Q: What chemical problem does this site on the YCII-related domain-containing protein from an unclassified Corynebacterium pose?

A: It mixes nonpolar and acidic surface. The target's helices expose P22, P23, V26, A29 and P75 near the carboxylates of E33, E34, E72 and D73, with polar Q30, N78 and H79 alongside. A binder has to cover the hydrocarbon without burying charges that lack partners. All structures and outcomes here are computed, and none has been tested by experiment.

Q: The target sequence is: MKTFLITYMYDTESSTIDQLRPPHRVFLAQLKEEGKLVGSGRLVEGTGAGNAIIILQLSENSTIADVENLLEDDPFCNHNAIDGRTIQVWDPTLKIWD

The starting design, an 87-residue minibinder, is: SERRRRFREHKARMLRALYNAMAAISRGGVPSEEFLAAGRAGYEGFEPREREQQRAKLRRRARLAREFLPEAGRREIEEFVERVLNR

Backbone model:
């Protein structure tokens, strides 16, 4: 399995983000049912950039381009509601999930 | 390829219709005829051999959507999806 860390940046006071959060959660729930979602959630405080993360576990053959295509299904992305995102391949040397 | 690009476009159109319908229902309203027409256009754009799988996926998303809608709107999102899939 290959692990990806996605970080979203958006306006935390955006009414558009608030309106899209329920369908965004449906998108995440679908990924969870498919066995692709390790976890997701808001970044509520800290010193770094970013407002939310999504951690995916996909097949070893998966690429960043595959993740970009998958994220087009996310309402936050296909309604152009986010200001930016980053996608990184993550090597979780130590983890408590399989 | 051109086929994969068209597939993604139809999927995106259909999913946007579903998400817009959810937003309307969440506000106590009903999905507009424009959302329904957009959803149908997305669904009908798939190749016939793709449609069975896409019907199943959209229905599964509607069932998941119930968990994120007020009780009063849960039947409405499933009814919207059936109207998209069944002209």
């Amino acid at each position: 399995m290959k692990t990806f860390l996605i970080t979203y940046m958006y306006d935390t006071e955006s009414s558009t983000i608030d309106q899209l959060r329920p369908p965004h959660r449906v998108f995440l729930a679908q990924l969870k049912e498919e066995g692709k979602l390790v976890g997701s959630g808001r970044l509520v405080e800290g010193t770094g950039a970013g407002n939310a993360i999504i951690i995916l576990q996909l097949s070893e053959n998966s690429t960043i381009a595959d993740v970009e295509n998958l994220l087009e299904d996310d309402p936050f992305c296909n309604h152009n509601a986010i200001d930016g995102r980053t996608i990184q391949v993550w090597d979780p040397t130590l983890k408590i999930w399989d | 390829s051109e086929r994969r690009r068209r597939f993604r476009e139809h999927k995106a159109r259909m999913l946007r219709a579903l998400y817009n319908a959810m937003a309307a229902i969440s506000r106590g309203g009903v999905p507009s005829e424009e959302f329904l027409a957009a959803g149908r256009a997305g669904y009908e754009g798939f190749e016939p051999r793709e449609r069975e799988q896409q019907r199943a996926k959209l229905r599964r998303r509607a069932r998941l959507a119930r968990e994120f809608l007020p009780e009063a709107g849960r039947r409405e999102i499933e009814e919207f999806v059936e109207r998209v899939l069944n002209r």

How do they meet?

A: On the binder's first helix, K11 and L15 meet target D73, R16 and N20 meet target H79, and Y19 and M22 cover the target's prolines. On its third helix, R61, L64 and F68 lie along the target's stretch from P22 to E33. Each variant edits the best binder so far, called the parent.

Q: Does F68K favour or disfavour binding to the target?

A: It is predicted to disfavour binding, so the parent stays. F68 rests against target P22, R25, V26 and A29, whereas the lysine variant cannot be placed reliably. A positive charge beside R25, on an otherwise nonpolar patch, is a plausible cause.

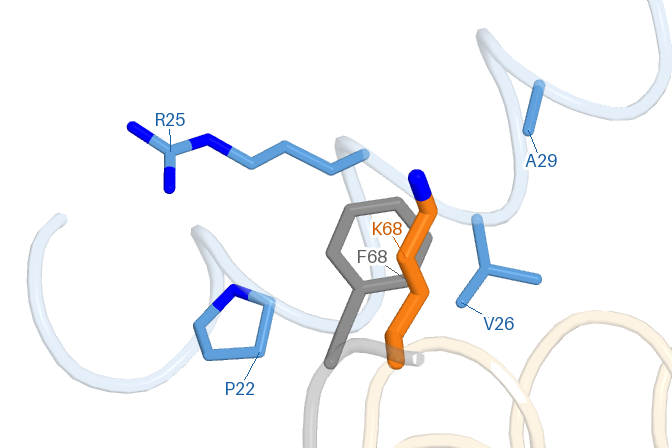
F68K beside target P22, R25, V26 and A29, with the old side chain gray, the new one orange and target residues blue. Dashes in these pictures mark polar contacts in a single prediction; the text follows the consensus of the predictions, so the two can differ.

Q: Briefly: K11I, R61Y and L64I together, and binding?

A: They impair it in the prediction and are dropped. In the parent, K11 forms a salt bridge with target D73, R61 leans on Q30, and L64 covers A29, Q30 and E33. The variant has no dependable binding mode. Isoleucine cannot replace that salt bridge, but no single edit can be blamed.

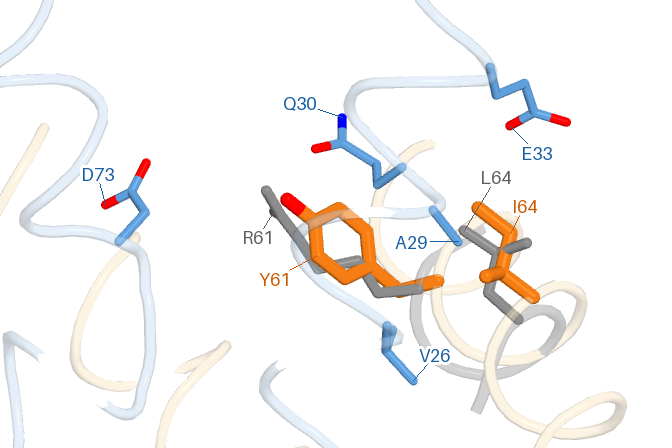
L64I and R61Y with target V26, A29, Q30, E33 and D73.

Q: Should I expect R27K, L64E and F68L to leave binding intact, or change it?

A: Expect a change for the worse, so the parent stands. R27 only grazes target Q19, while L64 and F68 cover much of that target helix. The variant's position is uncertain. Glutamate near target E33 may be repelled, and leucine offers less surface than phenylalanine, but these effects cannot be separated.

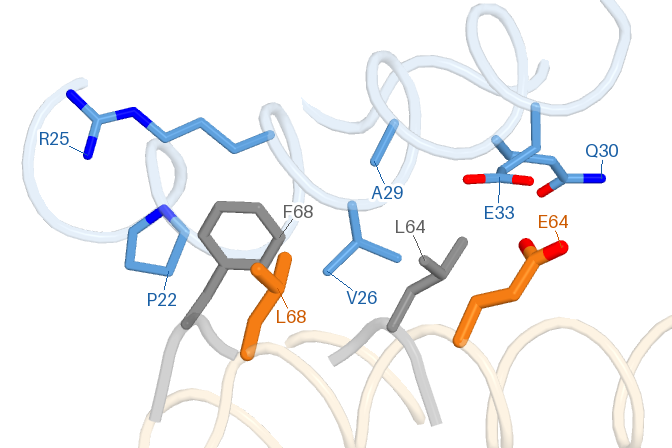
F68L and L64E with target P22, R25, V26, A29, Q30 and E33.

Q: Does N20Q reduce the binder's affinity for the target?

A: No, predicted affinity stays about the same, and N20 is kept. The asparagine hydrogen-bonds to target H79, while the longer glutamine finds no lasting partner. That bond appears dispensable in this parent, at least with another amide in place.

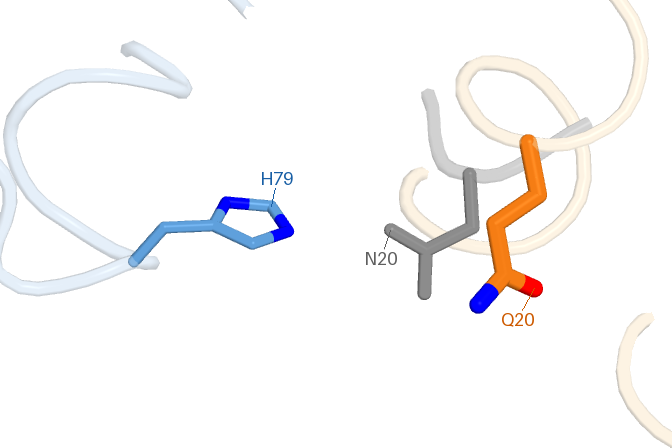
N20Q near target H79.

Q: Does K57R favour or disfavour binding?

A: It strongly favours modelled binding, and this variant becomes the parent. K57 has no regular contact, and R57 only brushes target D73. Elsewhere, binder R8 gains a salt bridge with target E72, Y19 hydrogen-bonds to the backbone of D73, and S26 replaces M22 against P22. Arginine's long reach toward the acid may settle the whole binder differently, since its own contact seems too light to explain the gain.

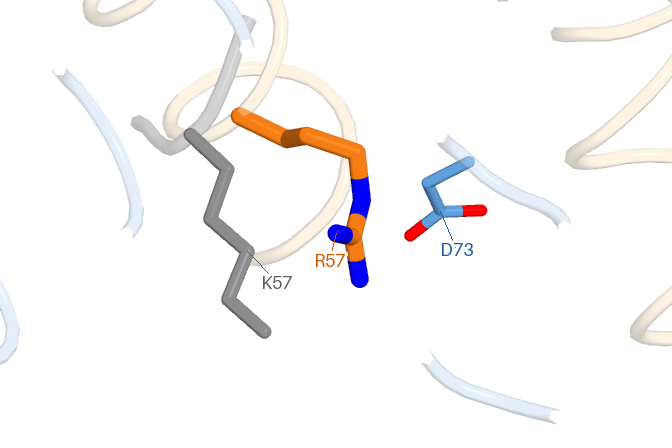
K57R near target D73.

Q: Briefly: L64S and binding?

A: It severely impairs predicted binding, so L64 stays. Leucine sits against target A29 and Q30, while serine just skims V26 and Q30. The new contacts of binder R8, Y19 and S26 also vanish. Leucine's bulk probably helps hold the binder at the angle those contacts need.

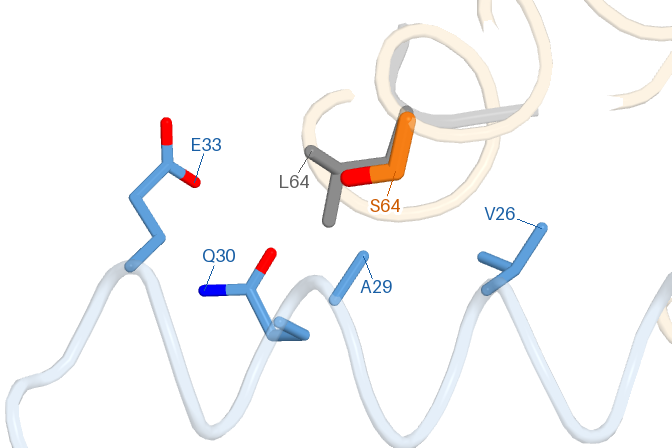
L64S with target V26, A29, Q30 and E33.

Q: Should I expect A12L to leave binding intact, or change it?

A: Expect it to become much worse, so A12 stays. Alanine lightly touches target N78, whereas leucine presses against E72. Binder M22 returns to target P22, but S26 leaves it, and Y19 loses its bond to the D73 backbone. The larger side chain may wedge the first helix out of position.

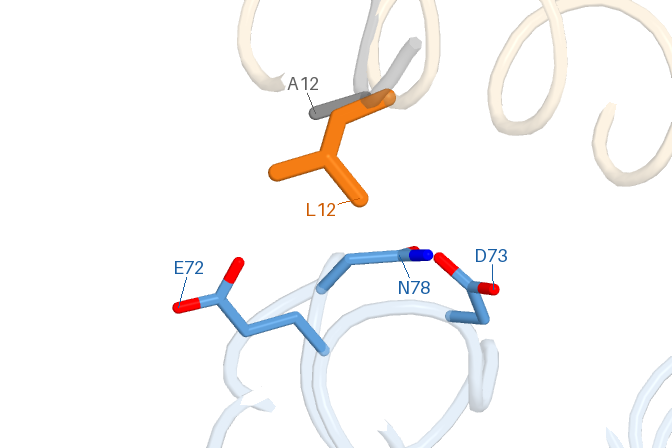
A12L with target E72, D73 and N78.

Q: Does N20H reduce affinity?

A: Yes, computed affinity falls sharply, and the edit is discarded. N20 hydrogen-bonds to target H79, but the histidine variant finds no reliable placement. A rigid ring may fit poorly where an amide is tolerated.

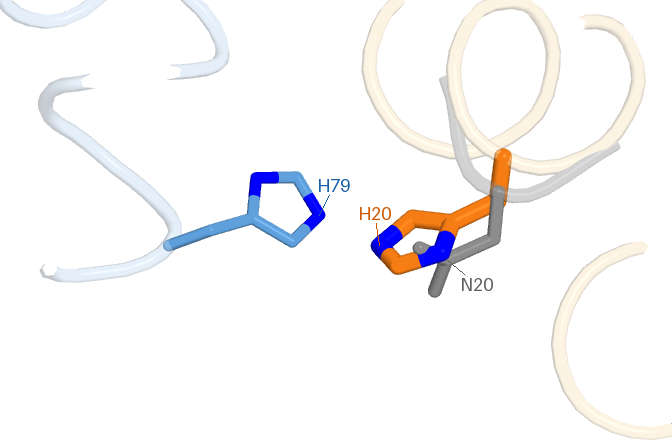
N20H near target H79.

Q: Does N20A favour or disfavour binding?

A: It is predicted to disfavour binding heavily, so N20 remains. Alanine cannot bond to target H79, and the arrangement of the complex becomes uncertain. The missing bond is an incomplete explanation, since glutamine loses it harmlessly in the earlier parent. Either an amide suits this spot for other reasons, or this parent depends more on the bond.

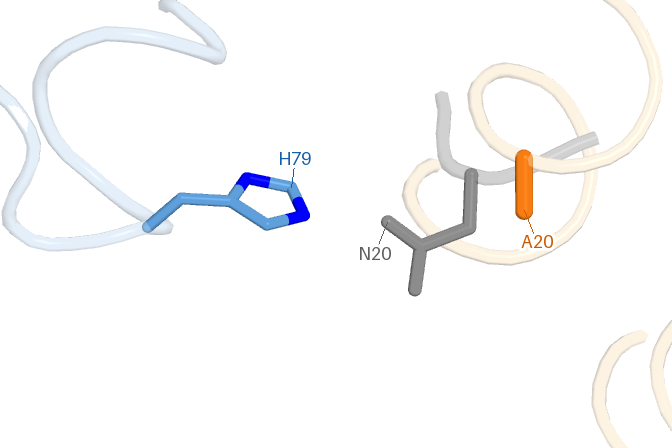
N20A near target H79.

Q: Briefly: F68W and binding?

A: It improves predicted binding and is carried forward. F68 now contacts target R25, V26 and A29, and tryptophan keeps R25 and V26, while binder R60 and R61 stop leaning on Q30. The broader ring may lie well against arginine and valine, but the contacts do not explain the gain.

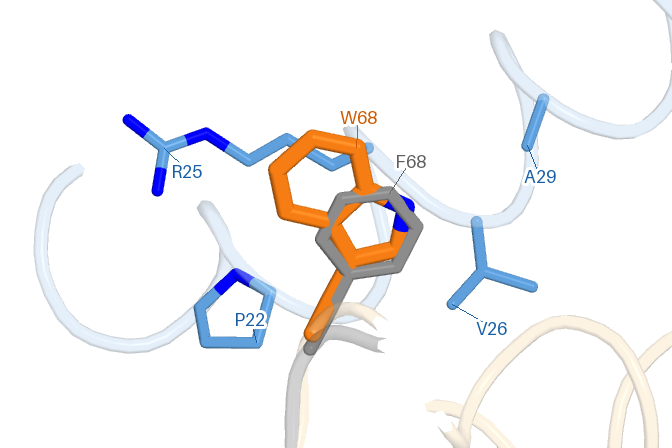
F68W with target P22, R25, V26 and A29.

Q: Should I expect R63H to leave binding intact, or change it?

A: Expect a large change for the worse, so R63 stays. Its salt bridge with target E33 disappears, and the shorter, mostly neutral histidine holds no steady partner. Binder R60 also loses its bridge to target E34, A12 its bond to N78, and N20 its close fit against H79. Binder R61 and W68 pick up Q30 and A29, apparently too little to compensate.

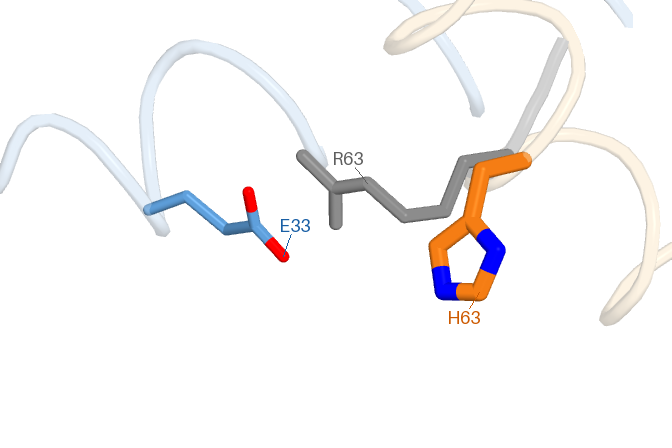
R63H near target E33.

Q: Does G39A reduce affinity?

A: No, modelled affinity is essentially unchanged, and the parent stays. Position 39 lies in the binder's second helix, where neither residue keeps contact with the target. Alanine generally suits helices better than glycine, but no benefit shows here.

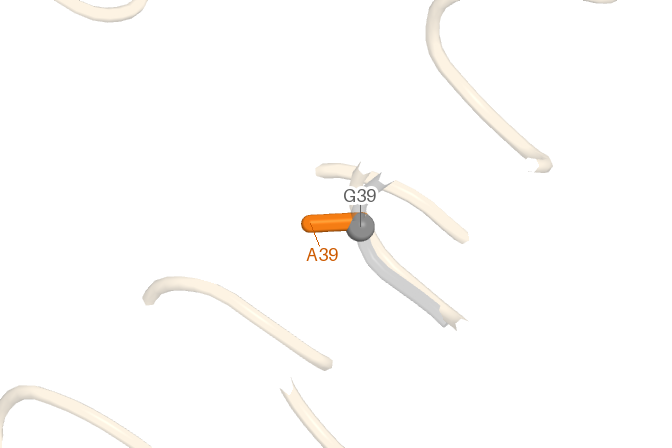
G39A, with no target residue close enough to draw.

Q: Does Y19L favour or disfavour binding?

A: It greatly disfavours predicted binding and is dropped. Y19 nestles among target P23, P75, N78 and H79 and hydrogen-bonds to the D73 backbone. The leucine variant has no trustworthy placement, probably because it supplies neither the flat ring nor the hydroxyl.

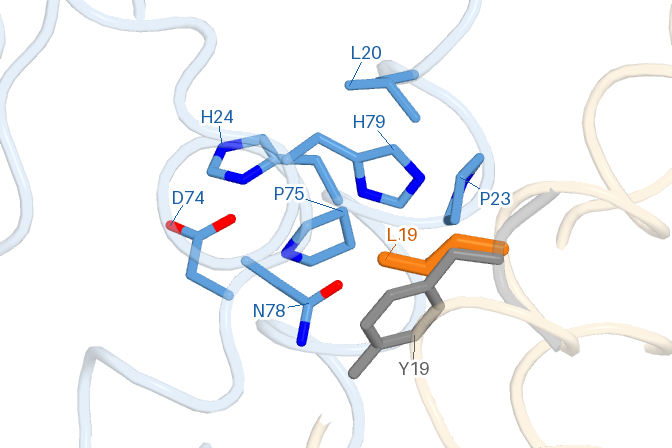
Y19L laid onto the parent's pose, with target residues including P23, P75, N78 and H79.

Q: Briefly: Y19R and binding?

A: It badly impairs computed binding, so Y19 is retained. Again no clear binding mode replaces the tyrosine's contacts. Arginine has length and can donate hydrogen bonds, but a flexible, charged chain seems a poor substitute for a ring between the target's prolines.

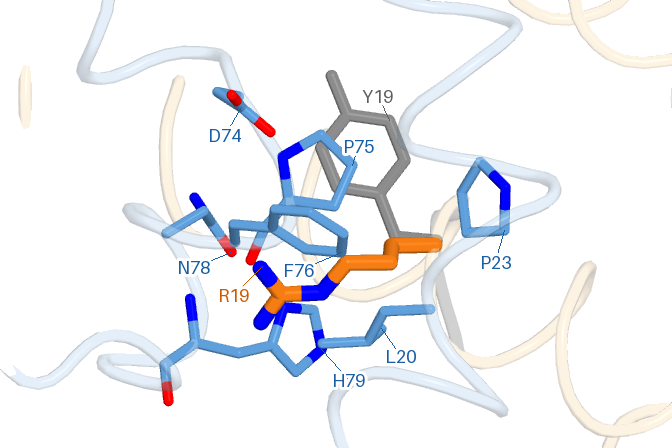
Y19R laid onto the parent's pose, with target residues including P23, D74, P75 and H79.

Q: Should I expect R61Y to leave binding intact, or change it?

A: Expect a change for the better, and this variant becomes the parent. R61 touches target V26, hydrogen-bonds to Q30 and pairs with D73. Tyrosine gives up the salt bridge but keeps the other contacts and also lies against Q30, while binder N20 eases off target H79. The ring may cover this partly nonpolar surface better. The same edit appears in an earlier losing combination, which shows how little a group reveals about each member.

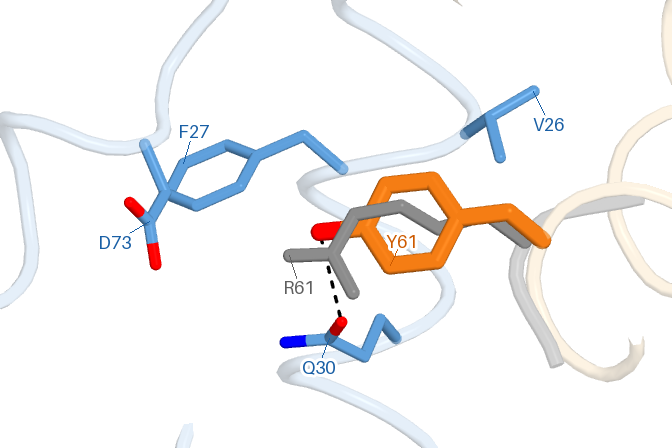
R61Y with target V26, F27, Q30 and D73.

Q: Do R16A, G39A and W68N together reduce affinity?

A: No, they raise predicted affinity, and all are kept. R16 lies against target H79 and bonds to the N78 backbone, while A16 bonds to N78 through its own backbone. Position 39 still has no lasting contact. W68 covers target R25 and V26, whereas N68 only grazes V26. Binder A65 gains contact with V26, while K11, M22 and Y61 lose packing against target D73, V26 and Q30, respectively. Smaller side chains may let the helices settle closer, but no edit can be credited alone, and G39A by itself is neutral in an earlier parent.

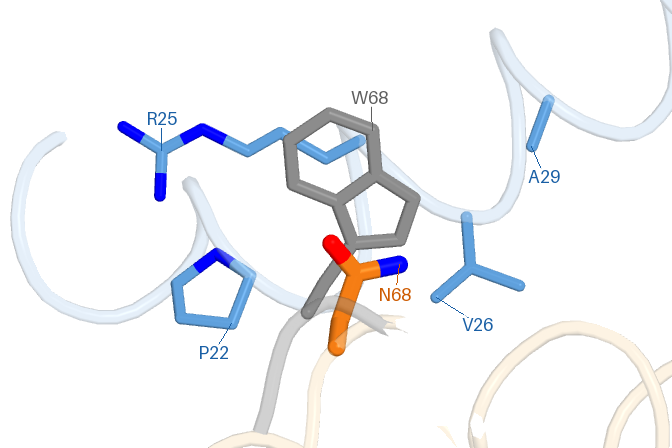
W68N with target P22, R25, V26 and A29.

Q: Which design is best overall?

A: This last variant, which is predicted to bind far better than the start and has a confidently modelled interface. Relative to the start it carries R16A, G39A, K57R, R61Y and F68N.

Its sequence is: SERRRRFREHKARMLAALYNAMAAISRGGVPSEEFLAAARAGYEGFEPREREQQRARLRRYARLARENLPEAGRREIEEFVERVLNR

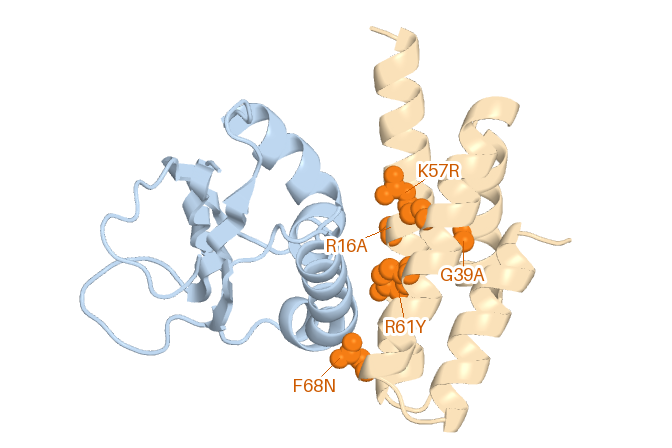
The final complex, with the target pale blue, the binder pale orange and the side chains that differ from the start as orange spheres.

Q: What does this target want from a binder?

A: The predictions favour tyrosine at binder position 19, set between target P23 and P75 and bonded to the D73 backbone. Nearby, they favour a small residue at 12 and an amide at 20, with L15, M22 and S26 adding cover. On the third helix they favour tyrosine at 61 against target V26 and leucine at 64 against Q30.

Around that core, they favour positive side chains facing the target's acids: binder R8 at E72, K11 and R57 at D73, R60 at E33 and E34, and R63 at E33. Of these, only arginine at 57 and 63 is supported by single edits.

The edits to avoid are leucine or arginine at 19, leucine at 12, histidine or alanine at 20, histidine at 63, serine at 64 and lysine at 68. Position 68 need not be aromatic, however: the predictions favour tryptophan over phenylalanine, yet accept asparagine alongside R16A and G39A.